# Mutations at the interface between a minibinder and uracil-DNA glycosylase

The target was uracil-DNA glycosylase from Desulfobulbales, possibly a single domain of it, with the sequence: MNRNESLKICLRCKFFRLKSVDGGVCRNEKDSSGNYPPKVNTDQCSFWEDCGQNYFIRQGWIKSQAKEGNDPEK

The 80-residue minibinder began as: SKPPGKKFSELTEEEQEEYTPEEMMDLLEDIMARAEAKEGKLSSDEVKDFLILVRRLRAQGHLDAEAALHLYNAVKKVLN

Computed backbone of the complex, before any changes:
Amino acid sequence: MNRNESLKICLRCKFFRLKSVDGGVCRNEKDSSGNYPPKVNTDQCSFWEDCGQNYFIRQGWIKSQAKEGNDPEK
Amino acid sequence: SKPPGKKFSELTEEEQEEYTPEEMMDLLEDIMARAEAKEGKLSSDEVKDFLILVRRLRAQGHLDAEAALHLYNAVKKVLN
Repeated sequence: MNRNESLKICLRCKFFRLKSVDGGVCRNEKDSSGNYPPKVNTDQCSFWEDCGQNYFIRQGWIKSQAKEGNDPEK
Repeated sequence: SKPPGKKFSELTEEEQEEYTPEEMMDLLEDIMARAEAKEGKLSSDEVKDFLILVRRLRAQGHLDAEAALHLYNAVKKVLN
């Protein structure tokens, strides 16, 4: 397959929770302080699992934020 | 005072408005994850929650229409 293997990034991860256009938290396991560790969309998670259709939810949210007077350049 | 187990569609409009876009995204993603579970079905309540969450996220400018249509088509595939 040269559709190029999808990168196993946090934005596509089942455990990721998007918090901003650039990042969120990983819900797989809390850190020692009891918080979910922060991640950038393009970080990679060792426990990655495909989030399936949730990727489109996250992308739709990101796209909508660009329309709120924030250009894609922001 | 114990909202766990209460459906999003059972909340008043005022209660629904208190949810952040991130919280509504969390609920929506949880519904989609249950739809992809080994049972592969959504209850009518889960479908109601899905529709309200998508409508609110779109109305608030937090989900574009193309993404919403894609999700609707995906949910149709997991209805019985």

The site on the target comprised a loop from F16 to S20 and a stretch from C51 to E68, helical between Q53 and K67. The binder met it with helix 2, helix 4 and the loop preceding helix 4. All structures and outcomes described here came from prediction rather than measurement, and real binding may differ. Each step introduced mutations into the binder and was compared with the baseline, the best design up to that point.

## Helix 2 and the loop before helix 4

The first step, E36L/Q60Y, was predicted to be harmless but brought no gain, so the baseline stood. Binder E36 had rested on target G52 and hydrogen-bonded to the backbone of Q53, whereas leucine only grazed C51 and G52. On binder helix 3, Q60 had brushed target E68, and tyrosine found no lasting partner. These contacts did not explain why the lost hydrogen bond went unpenalized.

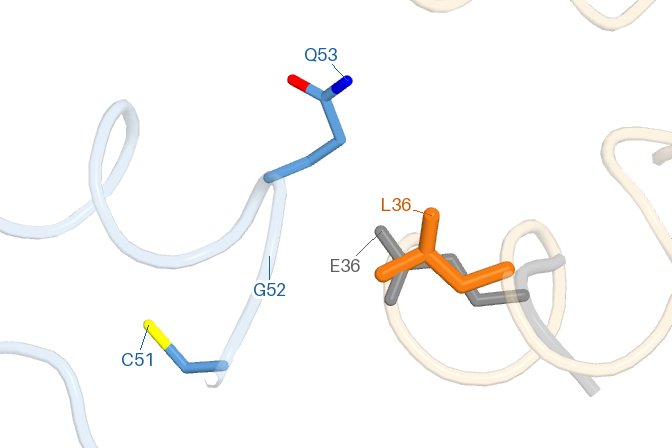
E36L beside target C51, G52 and Q53, with the old side chain in gray, the new one in orange and the target's residues in blue. These views use one predicted model apiece and draw its polar contacts as dashes; the text goes by what most predictions agree on, which may be fewer bonds.

E29V/Q60F was computed to be highly unfavorable, and the complex could no longer be placed reliably. In helix 2, E29 had formed salt bridges with target R17 and R58, made a backbone hydrogen bond to N54 and lain against I57. Valine cannot pair with arginine, which made it a likelier cause than the change at the peripheral position 60.

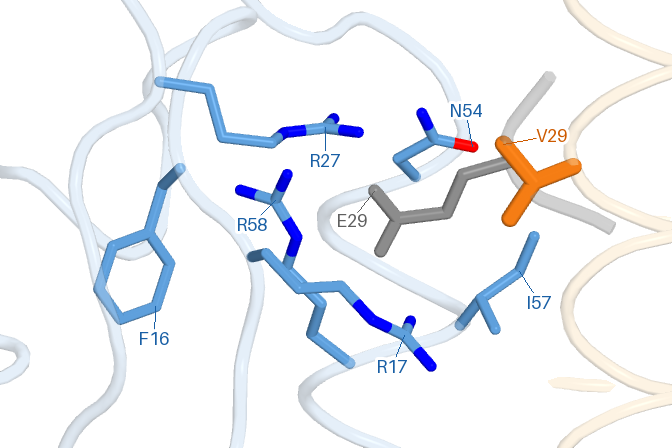
E29V among target R17, N54, I57 and R58.

A33D/H62S was predicted to be helpful and became the baseline. Where alanine had scarcely reached target N54, D33 hydrogen-bonded to it and added a salt bridge to R17. In the binder's loop, serine kept the backbone hydrogen bond to target S64 but gave up the histidine's contacts with W61 and Q65. An extra acid plausibly suited this basic patch, although either mutation could have contributed.

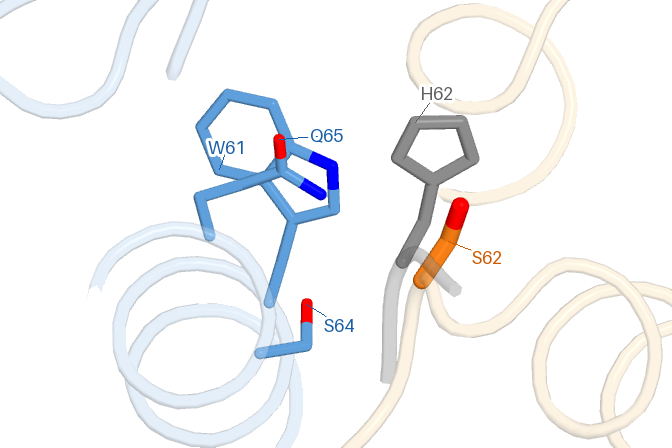
H62S near target W61, S64 and Q65.

The next step, D26E/D64E, was computed to be very unfavorable and yielded no trustworthy arrangement of the chains. Binder D26 had paired with target R17 and K19. Binder D64 had shared a main-chain hydrogen bond with target G60, leaned on K63 and formed a salt bridge with K67. Both mutations preserved charge while adding one methylene, suggesting that side-chain length mattered at one position or both.

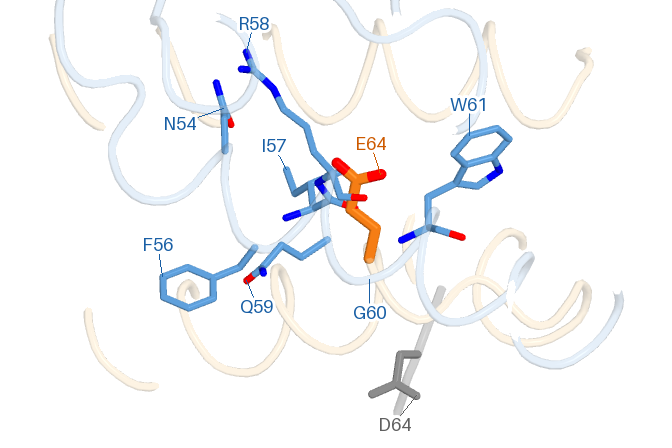
D64E laid onto the earlier design's pose, with target F56, I57, G60 and W61.

## The two helices and their neighboring loop

E22F/A74F was predicted to be helpful, and both mutations were carried forward. In helix 2, F22 traded a salt bridge with target K19 for packing against L18, K19 and W61. In helix 4, F74 lay against target Q53 as the alanine had, with more surface to offer. Burial of additional nonpolar surface was a reasonable explanation for the pair's effect.

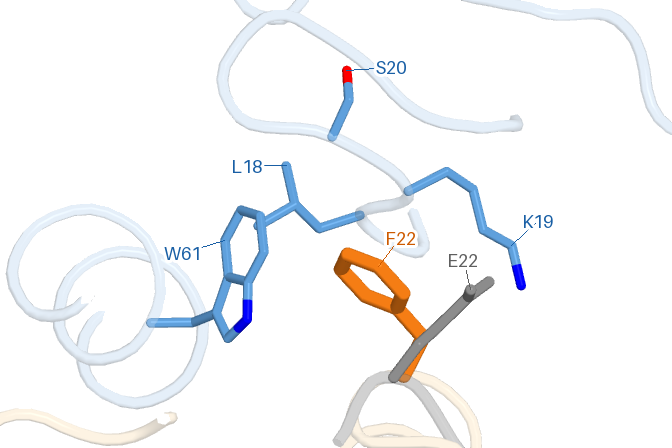
E22F with target L18, K19, S20 and W61.

For F22V/E29V, the prediction was severely harmful, with no dependable docking. Valine offered less surface than the ring that had spanned target L18, K19 and W61, and the charge facing target R17 and R58 was again removed.

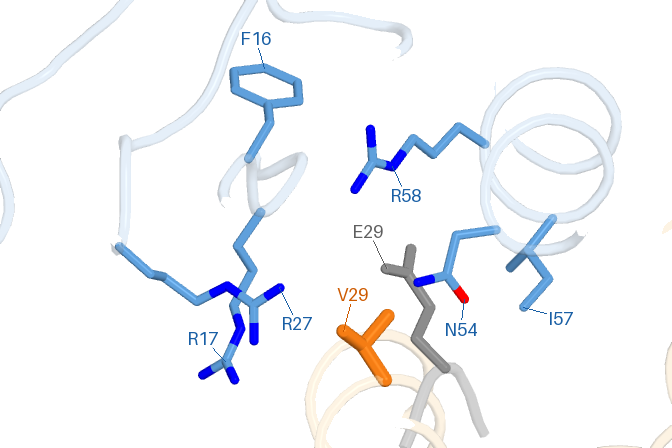
E29V facing target R17, N54, I57 and R58.

S62M/L71V was computed to be unfavorable. Methionine settled against target W61, which serine had only skimmed, and V71 in helix 4 still met target I57. However, binder M25 and E29 both lost their packing on I57, and E29 also its packing on R17, while binder L63 gained contact with I57. The pair may have shifted how helix 2 sat on the target.

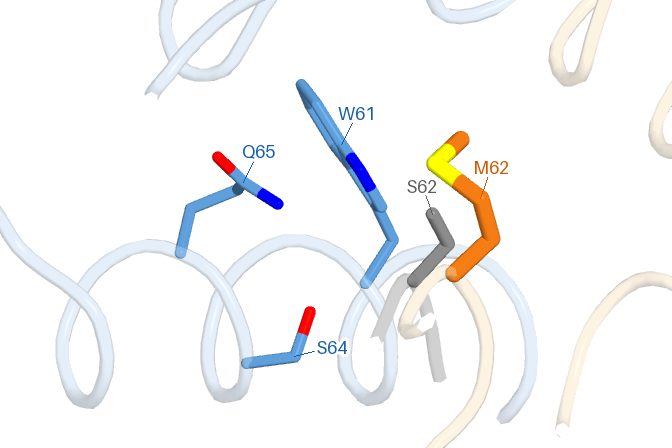
S62M beside target W61, S64 and Q65.

E36Q/G61D was computed to be favorable and gave a new baseline. By this stage E36 made only glancing contact, whereas Q36 hydrogen-bonded to the backbone of target C51 and Q53 and packed against G52 and Q53. An amide can donate hydrogen bonds to backbone carbonyls, which a carboxylate cannot, and this may have helped. Binder D61 retained the backbone bond to target S64 but brought a like charge near E68. The gain came even though binder D26 lost its salt bridge to K19 and E29 its packing on R17.

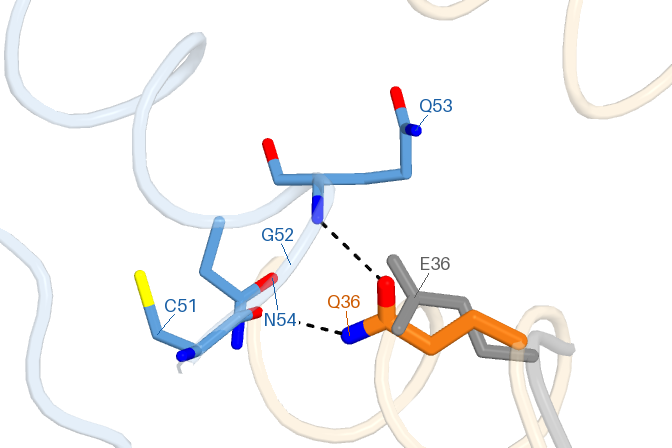
E36Q alongside target C51, G52, Q53 and N54.

## The faces of helices 2 and 4

M25L/D26W was predicted to be harmful. Leucine covered target I57 and W61 much as methionine had. Tryptophan lay on target R17 and K19 and hydrogen-bonded to the backbone of L18, but the aspartate's salt bridge to R17 was gone. The added contacts apparently did not make up for that charge pair, though M25L may have shared the cost.

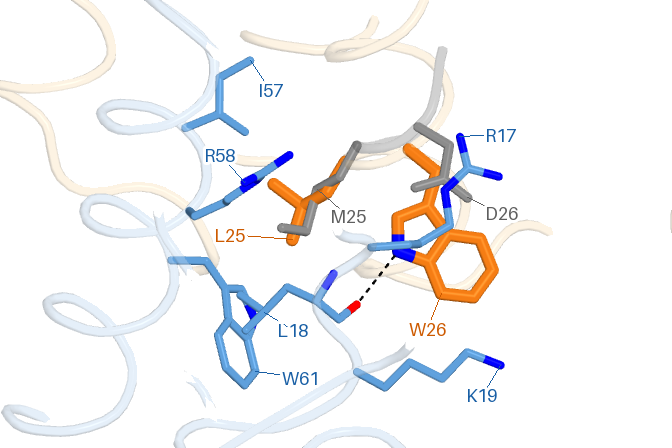
M25L and D26W with target R17, L18, K19, I57 and W61.

Q36L/F74N was computed to be unfavorable. Leucine lost the glutamine's bonds to the backbone of target C51 and Q53 and made no stable contact, while N74 stayed against Q53 and gained a hydrogen bond to it. Leucine at position 36 had been tolerated in the first step, but there it replaced a glutamate with fewer hydrogen bonds to lose. The loss of the ring at 74 could also have mattered.

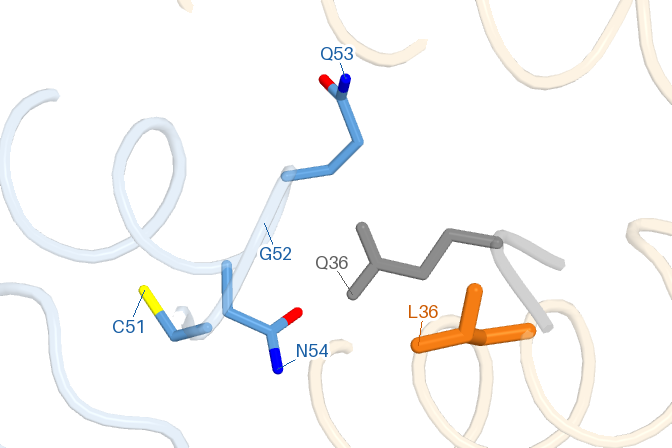
Q36L near target C51, G52, Q53 and N54.

The E29L/L71W step was predicted to be very harmful and left the binding mode uncertain. Leucine removed the charge that had engaged target R17 and R58, and tryptophan may have been too bulky for the space that L71 occupied against target I57.

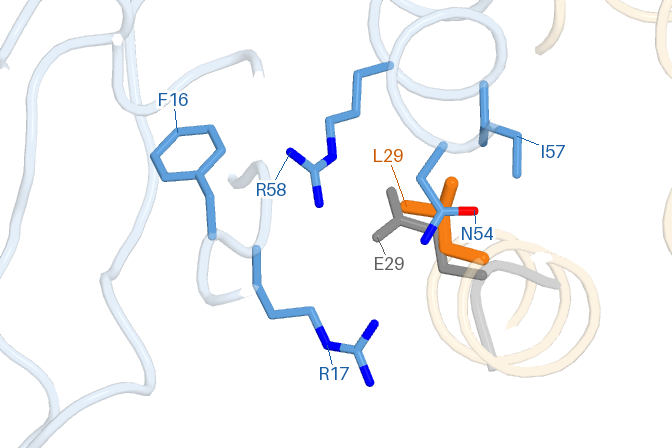
E29L laid onto the earlier design's pose, among target R17, N54, I57 and R58.

P21Q/E29L was also computed to be strongly unfavorable, although this complex could be modelled. Q21, in helix 2, hydrogen-bonded to target W61 and Q65, where proline had hardly touched W61. L29 kept the backbone bond to target N54 and the packing on N54 and I57, but lost both salt bridges. This suggested that the glutamate's value lay in its charge, for which packing was no substitute.

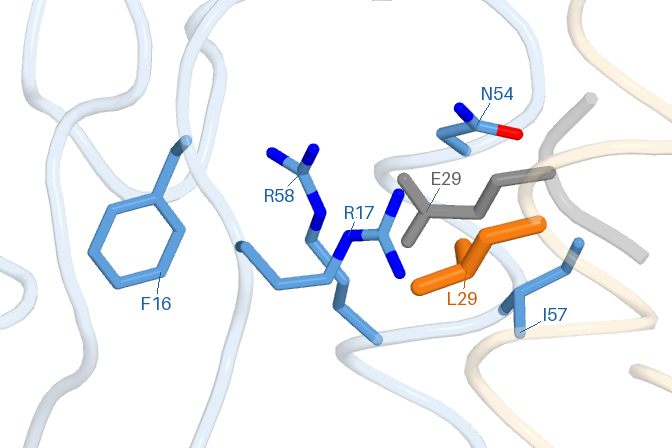
E29L with target F16, R17, N54, I57 and R58.

With E29K/F74K, the computed effect was highly unfavorable, and no convincing complex emerged. Lysine at 29 would have set a positive charge against target R17 and R58, and lysine at 74 removed the ring from target Q53. Repulsion from the arginines was the more obvious suspect.

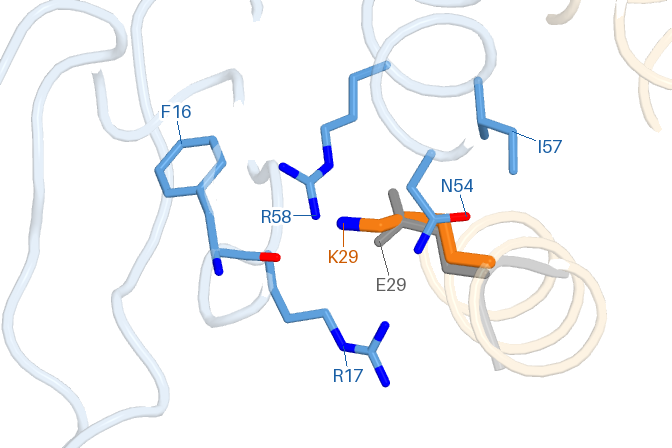
E29K laid onto the earlier design's pose, facing target R17, N54 and R58.

## Helix 4, the loop and the flanks of helix 2

A68G/H70A, both in helix 4, was predicted to be harmful. Binder position 68 had no regular partner before or after, though glycine tends to weaken a helix. H70 had hydrogen-bonded to target Q53 and rested on F56, and alanine did neither. New packing between binder M32 and target N54 evidently did not compensate.

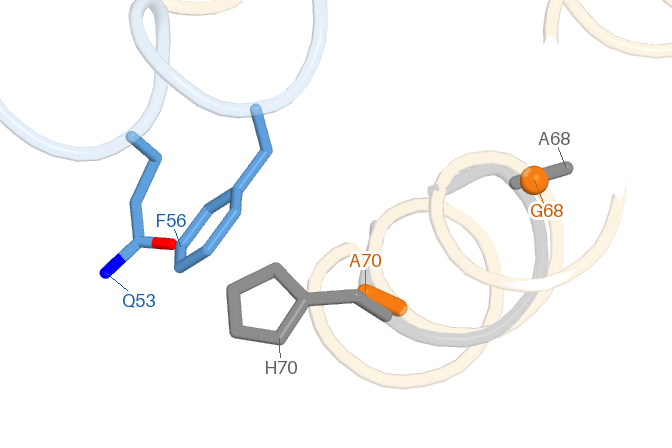
H70A and A68G with target Q53 and F56.

D33S/S62Y was computed to be unfavorable by a wide margin. Serine preserved the hydrogen bond to target N54 but removed a negative charge near the arginines. Tyrosine pressed on target W61, and binder D64 lost its packing on target G60. A large side chain at 62 may have displaced the loop, but these modest contact changes did not account for the size of the effect.

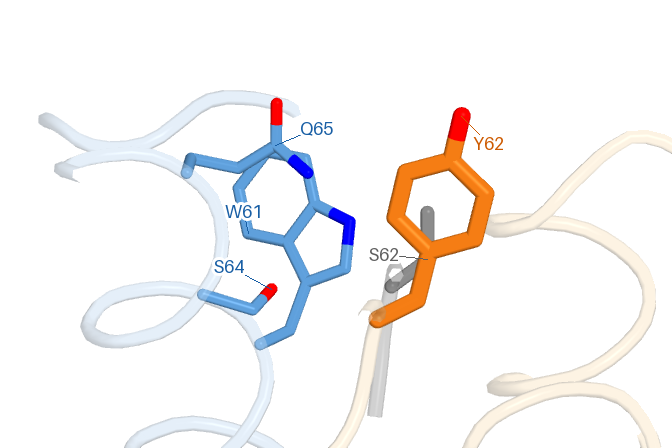
S62Y beside target W61, S64 and Q65.

The prediction for D30M/F74I was harmful. In helix 2, methionine gave up the salt bridge from D30 to target R17 and found no replacement, although binder D26 gained one with target R27. Isoleucine still met target Q53, with a smaller surface than phenylalanine. Either loss could have been responsible.

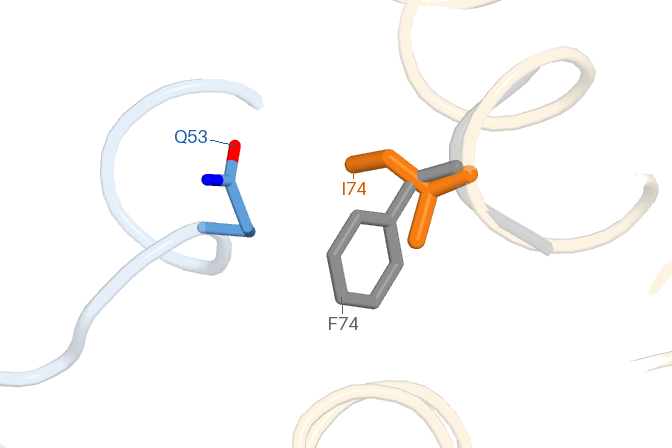
F74I against target Q53.

F22E/S62E was computed to be unfavorable. Restoring glutamate at 22 recovered the salt bridge with target K19 but surrendered the packing on L18 and W61. E62 hydrogen-bonded to target W61 and Q65 and made a backbone bond to S64. The design fared worse despite these polar gains, consistent with a preference for the ring at 22, a small residue at 62, or both.

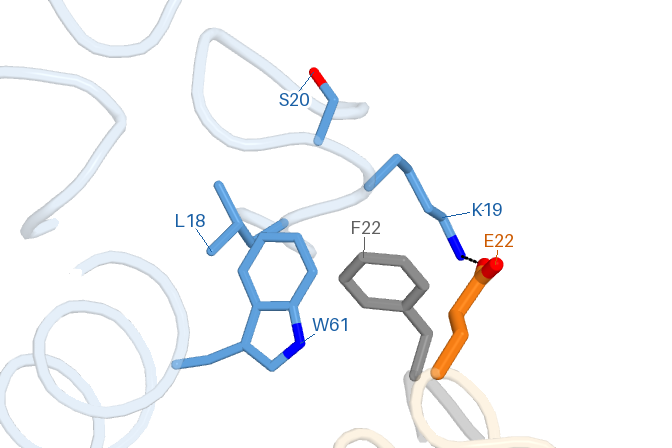
F22E with target L18, K19, S20 and W61.

## The resulting interface

The best design carried E22F/A33D/E36Q/G61D/H62S/A74F. It was predicted to be far more favorable than the starting design, with a confidently modelled interface, and its sequence was: SKPPGKKFSELTEEEQEEYTPFEMMDLLEDIMDRAQAKEGKLSSDEVKDFLILVRRLRAQDSLDAEAALHLYNFVKKVLN

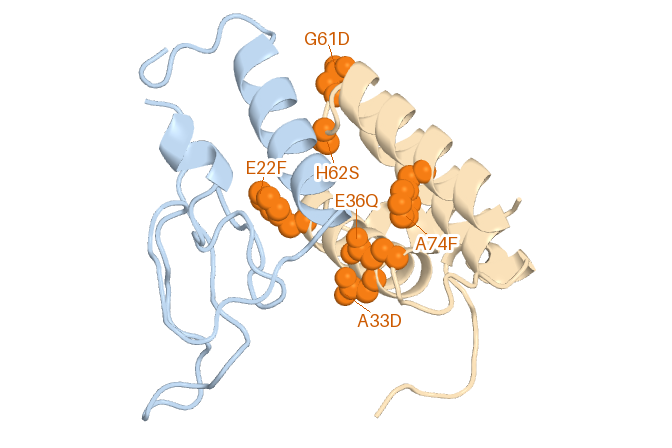
The whole final complex, with the target in pale blue, the binder in pale orange and the side chains that differ from the start as orange spheres.

Because the mutations came in pairs, the preferences at single positions remained inferences. The predictions most consistently favored glutamate at binder position 29, between target R17 and R58, since every step that replaced it was strongly unfavorable. Around it they favored aspartates at 26 and 30 to pair with target R17, and another at 33 to hydrogen-bond to N54.

Beside this charged cluster, the predictions favored nonpolar cover for target I57 and W61, supplied by binder F22, M25, L28, L63 and L71. Near target Q53 they favored an amide at 36 to bond to the backbone, histidine at 70 and an aromatic ring at 74. In the binder's loop, they favored a small serine at 62 and the original D64, whose main chain bonded to target G60. The changes to avoid, on these predictions, were removing or reversing the negative charges facing the arginines, lengthening the aspartates at 26 and 64 together, replacing the rings at 22, 70 or 74, and enlarging position 62.